The target is a DUF2218 domain-containing protein from Gammaproteobacteria, and the sequence here may be a single domain of it.

Target: MIATTTVKTATPSKYINRLCKHFAHKVTVQYDDNQGEVIFNVGKGLIAKMADGLIMTAEADTQENLATVIEIMDRHFVRVAWQEELTLSWTKPSV

Starting minibinder, 63 residues: QNLNGGETKEERRIKEQFYQAWADSDFREARRLASKLPDAAGFRRMANEAEEHDEAEAKHIQQ

This is the structural model for those sequences.
Amino acid sequence: MIATTTVKTATPSKYINRLCKHFAHKVTVQYDDNQGEVIFNVGKGLIAKMADGLIMTAEADTQENLATVIEIMDRHFVRVAWQEELTLSWTKPSV
Amino acid sequence: QNLNGGETKEERRIKEQFYQAWADSDFREARRLASKLPDAAGFRRMANEAEEHDEAEAKHIQQ
Repeated sequence: MIATTTVKTATPSKYINRLCKHFAHKVTVQYDDNQGEVIFNVGKGLIAKMADGLIMTAEADTQENLATVIEIMDRHFVRVAWQEELTLSWTKPSV
Repeated sequence: QNLNGGETKEERRIKEQFYQAWADSDFREARRLASKLPDAAGFRRMANEAEEHDEAEAKHIQQ
């Protein structure tokens, strides 16, 4: 099960690094300026550079765990990008 | 410094430093900065809530 959100930003690498650095203190993360992968107990979070910003992907094996990964990624991204004053919209595959 | 909106230049600078510390999960520094702002209790509560939330998430994040 997956959900995605896209963010328009001039500074995608800044936010990739900030978000992944935060999680690297706690869990296994691999990341560079272009992408990051964070492995949680309940699922996986991905963040990657794209044409006009970045995309984040939440992945889990249950709807409950997916919602938890979304909430974690959303809250921490909005926090590290506080200057942007964002509200994120996550898109799930259709039912 | 004069302000039309109830905020000085120094207060704005400290508030920005607070948000940076809060965003970096440096909650000790965030609370230290909060004490220098007009709504110190409100900013301190914001830092405390973020710290509590991060602690509650630990069971979902940590392996």

The target's site includes helical residues that are basic (Lys26, Arg75, Arg79) or nonpolar (Ile72, Val80, Trp82), along with a strand and loop carrying Phe40, Asn41 and Val42. Every structure and binding outcome here comes from computation rather than experiment. Each design is compared with the working design, the best so far, which is initially the starting sequence.

## Design 1: H53A, E57D, I61M

In binder helix 3, His53 hydrogen-bonds to target Arg75, Glu57 to target His76, and Ile61 rests against target Lys26, Val27 and Phe40. With all three replaced, predicted binding is essentially unchanged, so the starting design stays. Ala53 loses its hydrogen bond, while Asp57 forms a salt bridge with target Arg75 and Met61 reaches target Phe23. Gains and losses may cancel.

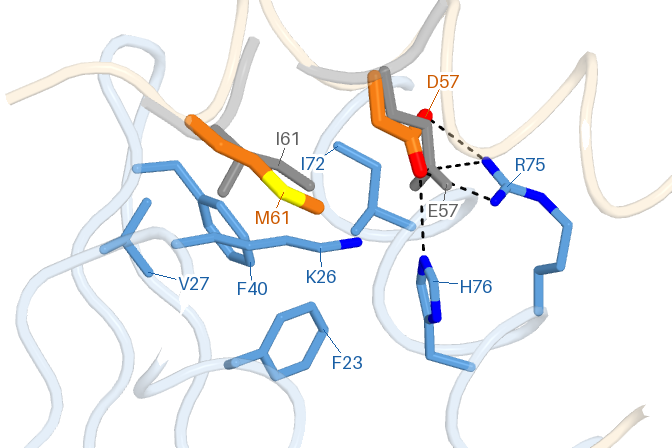
I61M and E57D, with old side chains gray, new ones orange and target residues, including Phe23, Phe40 and Arg75, blue. In every panel, a dashed line is a polar contact in that particular model; only those that persist from model to model count as bonds in the text.

## Design 2: E16R, Y19H, W22S

In binder helix 1, Glu16 and Tyr19 lie against target Trp82, and Trp22 against target Arg79. Predicted binding is far weaker, and the binder cannot be reliably placed. Lost aromatic surface or added positive charge may be responsible.

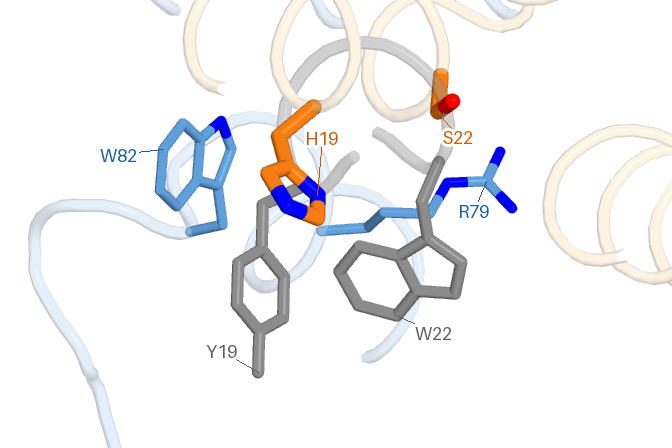
W22S and Y19H with target Arg79 and Trp82.

## Design 3: E16F

Only binder Glu16, which touches target Trp82, changes. Predicted binding is improved, making this the working design. Phe16 contacts target Trp82 and Gln83, probably offering a broader packing surface, and binder Ser25 gains a hydrogen bond to target Arg79.

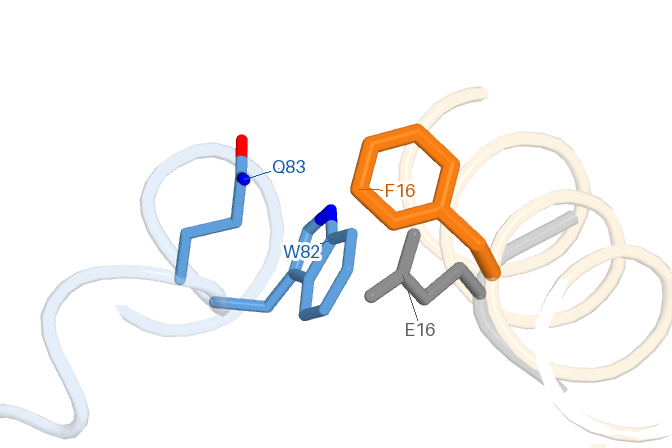
E16F with target Trp82 and Gln83.

## Design 4: A50W

Ala50, in binder helix 3, only grazes target Arg79. Tryptophan reduces predicted binding and is not kept. It contacts target Arg75 and Arg79, but binder Phe16 loses target Gln83, suggesting that the bulk shifts the interface.

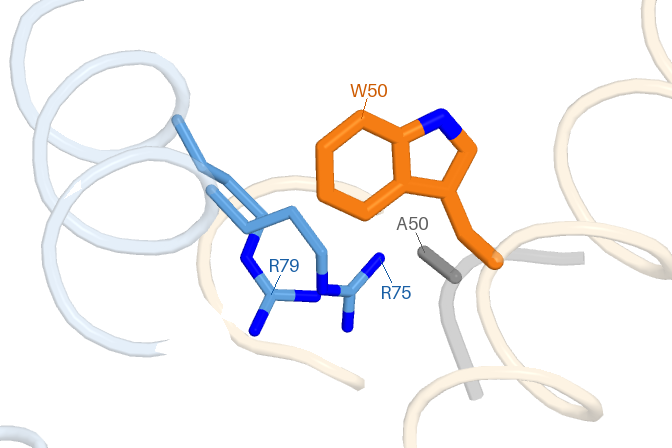
A50W with target Arg75 and Arg79.

## Design 5: H60F, I61L

Near the binder's C-terminus, His60 touches target Val42 and Thr68, while Ile61 meets target Phe23, Lys26, Val27, Phe40 and Ile72. Predicted binding is stronger, and both replacements carry forward. Phe60 keeps the same packing partners, whereas Leu61 retains only target Val27 and Phe40. These contacts do not explain the gain, though a less polar ring may suit target Val42.

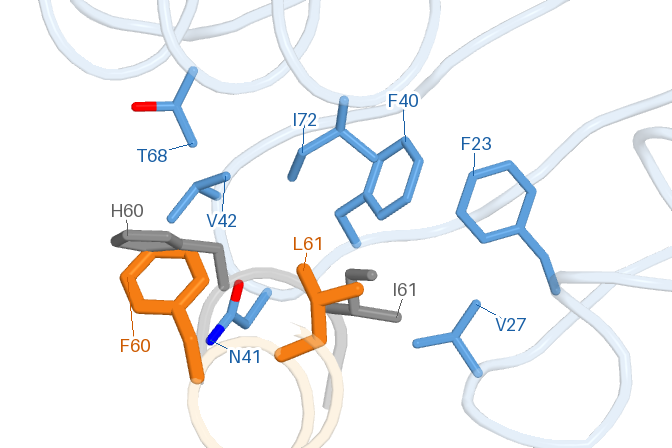
I61L and H60F with target Val27, Phe40, Val42 and Thr68.

## Design 6: Y19F, L61Q, Q62M

Binder Tyr19 touches target Trp82, Leu61 meets target Val27 and Phe40, and Gln62 hydrogen-bonds to the backbone of target Lys26. Predicted binding is weaker. Phe19 keeps its contact, but Met62 loses the hydrogen bond, and Gln61 trades target Val27 for a bond to target Asn41. A polar amide may fit this largely nonpolar patch poorly.

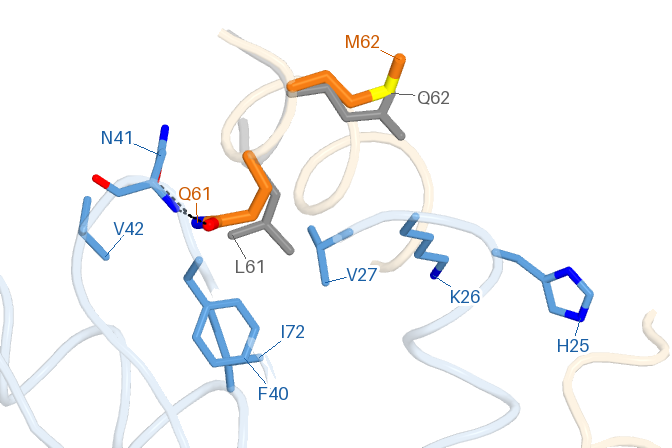
L61Q and Q62M with target Lys26, Val27, Phe40 and Asn41.

## Design 7: F16E, H53E, K59P

Binder Phe16 lies against target Trp82 and Gln83, His53 touches target Arg75, and Lys59 has no lasting partner. Together the replacements improve predicted binding and enter the working design. Glu16 hydrogen-bonds to the same two residues, Glu53 forms salt bridges with target Arg75 and Arg79, and the Pro59 backbone bonds to target Asn41. Charge pairing plausibly contributes, but no replacement is isolated.

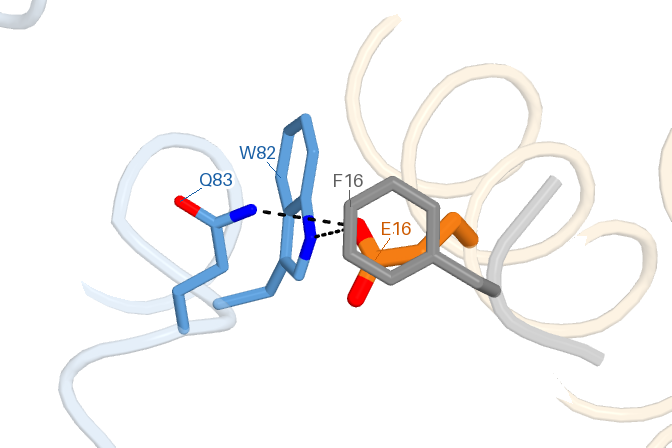
F16E with target Trp82 and Gln83.

## Design 8: Q20D, E52R, E53A

Binder Gln20 touches target Trp82, Glu52 makes no consistent contact, and Glu53 pairs with target Arg75 and Arg79. Predicted binding is reduced. Asp20 gains a salt bridge to target Arg18, Arg52 remains unengaged, and Ala53 loses both bridges. Less negative charge on helix 3 is a likely cost.

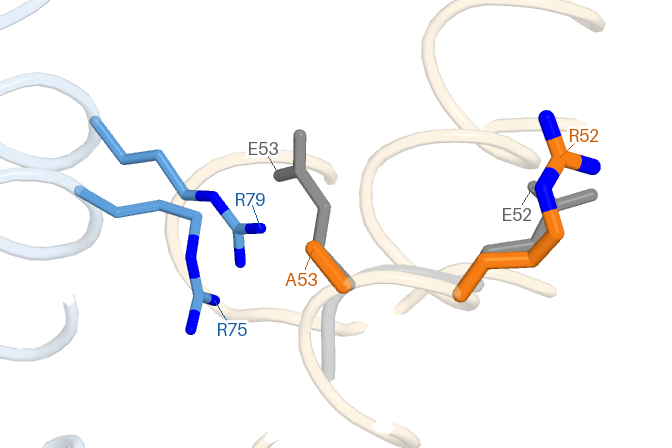
E53A and E52R with target Arg75 and Arg79.

## Design 9: Q20H, D54K, F60Y

Binder Gln20 meets target Trp82, Asp54 pairs with target Lys26 and Arg79, and Phe60 touches target Val42 and Thr68. Much weaker predicted binding follows. His20 and Tyr60 preserve their contacts, but Lys54 loses both salt bridges and sits near target Lys26, pointing to charge repulsion.

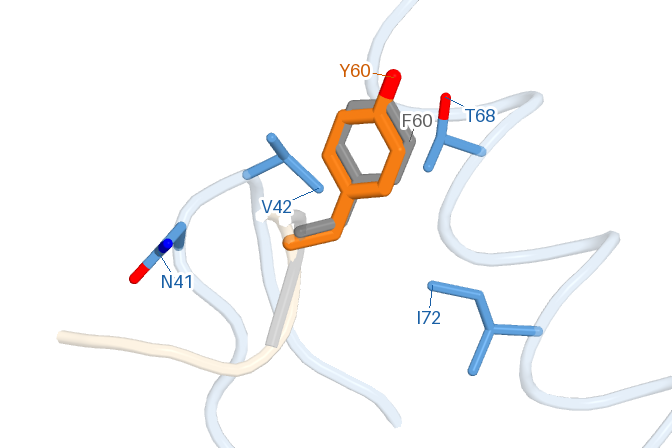
F60Y with target Asn41, Val42 and Thr68.

## Design 10: Y19Q, F60M

Two binder rings are replaced: Tyr19, against target Trp82, and Phe60, against target Val42 and Thr68. Predicted binding is greatly reduced. Gln19 keeps its partner, but Met60 loses target Val42. Flexible chains may cover these surfaces less well than rings.

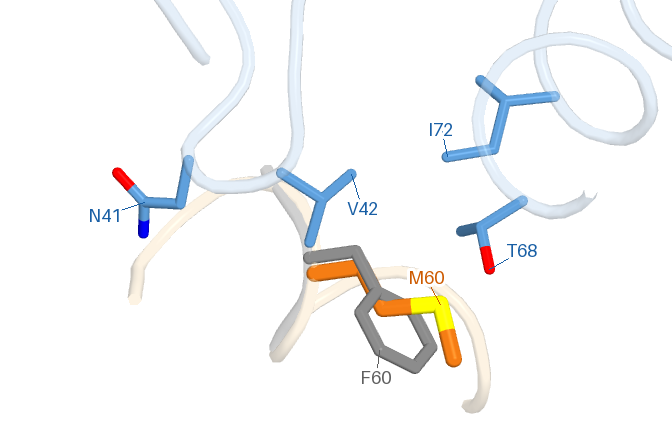
F60M with target Asn41, Val42 and Thr68.

## Design 11: F60H

Binder Phe60, beside target Val42 and Thr68, returns to histidine. Predicted binding is weaker. His60 keeps both contacts and the backbone bond to target Asn41, so the difference may lie in ring polarity. This single replacement supports a role for phenylalanine in Design 5.

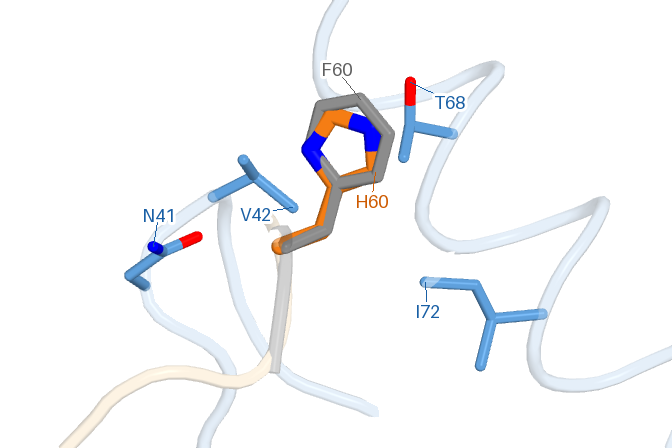
F60H with target Asn41, Val42 and Thr68.

## Design 12: D39G, E57D, Q62P

In the binder's loops, Asp39 has no regular target partner and Gln62 makes a backbone hydrogen bond with target Asn41. Binder Glu57 engages target Ile72, Arg75 and His76. Predicted binding is sharply reduced. Asp57 keeps those partners but approaches the like-charged target Glu71, and Pro62 swaps the hydrogen bond for nonpolar contacts. Since E57D was tolerated within Design 1, backbone effects of glycine or proline may matter.

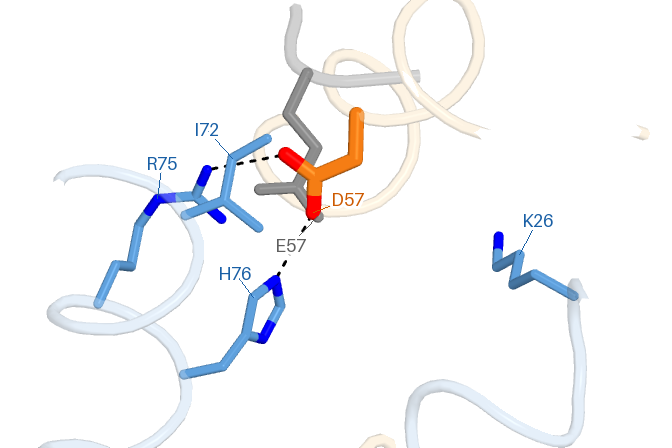
E57D with target Ile72, Arg75 and His76.

## Design 13: S25N

Ser25, in a binder loop, lightly brushes target His22 and Arg79. With asparagine, predicted binding is far weaker. Asn25 hydrogen-bonds to both, yet binder Gln20 and Ala23 lose target Trp82, and Ala23 also loses target Val80. The larger side chain may displace helix 1.

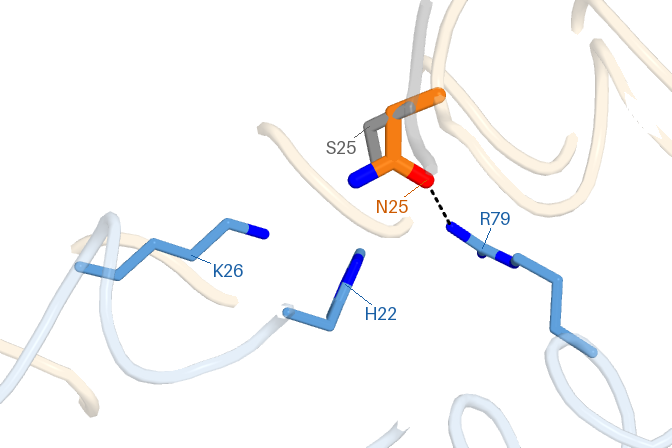
S25N with target His22, Lys26 and Arg79.

## Design 14: F60L, L61F, Q62G

Binder Phe60 touches target Val42 and Thr68, Leu61 meets target Lys26, Phe40 and Ile72, and Gln62 bonds to target Asn41. The replacements greatly reduce predicted binding. Leu60 trades target Val42 for Ile72, Phe61 trades target Ile72 for Phe23 and Val27, and Gly62 loses the bond. Losing the ring at 60 and loosening the tail could both contribute.

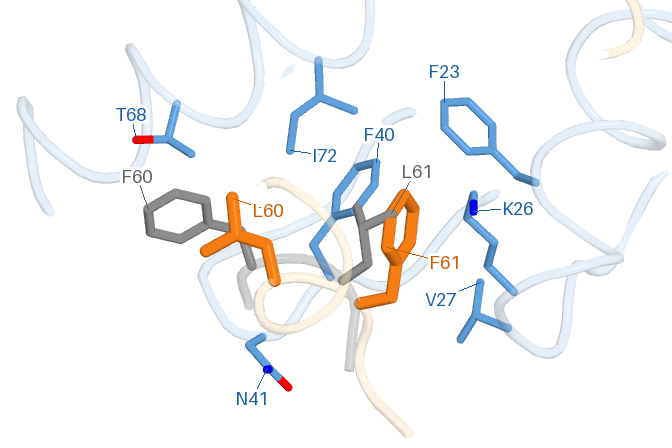
L61F and F60L with target Phe23, Phe40, Thr68 and Ile72.

## Design 15: E57Q

Binder Glu57 forms a salt bridge with target Arg75 and contacts target Ile72 and His76. Predicted binding is much weaker with glutamine. Similar in size but neutral, it keeps the latter contacts and loses the bridge, suggesting that charge matters here.

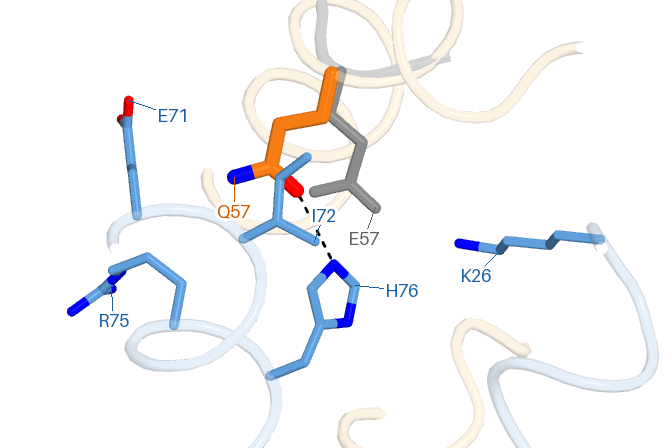
E57Q with target Ile72, Arg75 and His76.

## Design 16: L61M

Binder Leu61 rests against target Lys26, Phe40 and Ile72. Methionine leaves predicted binding about unchanged, and leucine stays. Met61 exchanges target Lys26 for Phe23 and Val27, so this patch seems to accept several nonpolar shapes.

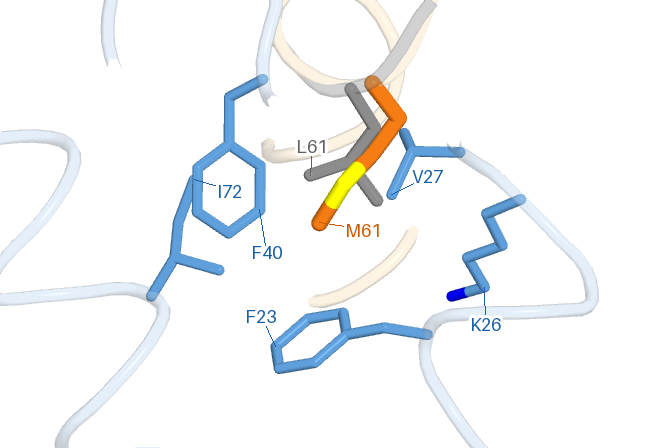
L61M with target Phe23, Val27, Phe40 and Ile72.

## What the predictions favor

Design 7 is best overall, with far stronger predicted binding than the start. It carries H53E, K59P, H60F and I61L, with position 16 back at glutamate.

Final sequence: QNLNGGETKEERRIKEQFYQAWADSDFREARRLASKLPDAAGFRRMANEAEEEDEAEAPFLQQ

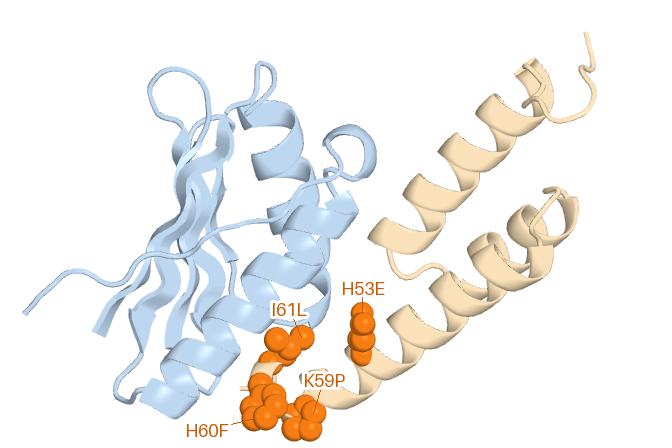
The final complex, with the target pale blue, the binder pale orange and side chains that differ from the start as orange spheres.

The predictions favor acidic residues at binder positions 53, 54 and 57, facing target Lys26, Arg75 and Arg79, with the clearest evidence at 57. They prefer phenylalanine at binder position 60, against target Val42 and Thr68, and a nonpolar chain such as leucine or methionine at 61, with nearby backbone bonds to target Asn41.

In binder helix 1, they favor keeping the rings of Tyr19 and Trp22 against target Trp82 and Arg79, although neither is tested alone. They disfavor tryptophan at binder position 50, asparagine at 25 and neutralizing or reversing the acidic patch. Glutamine at 61 and glycine or proline at 62 are also suspect, though seen only alongside other replacements.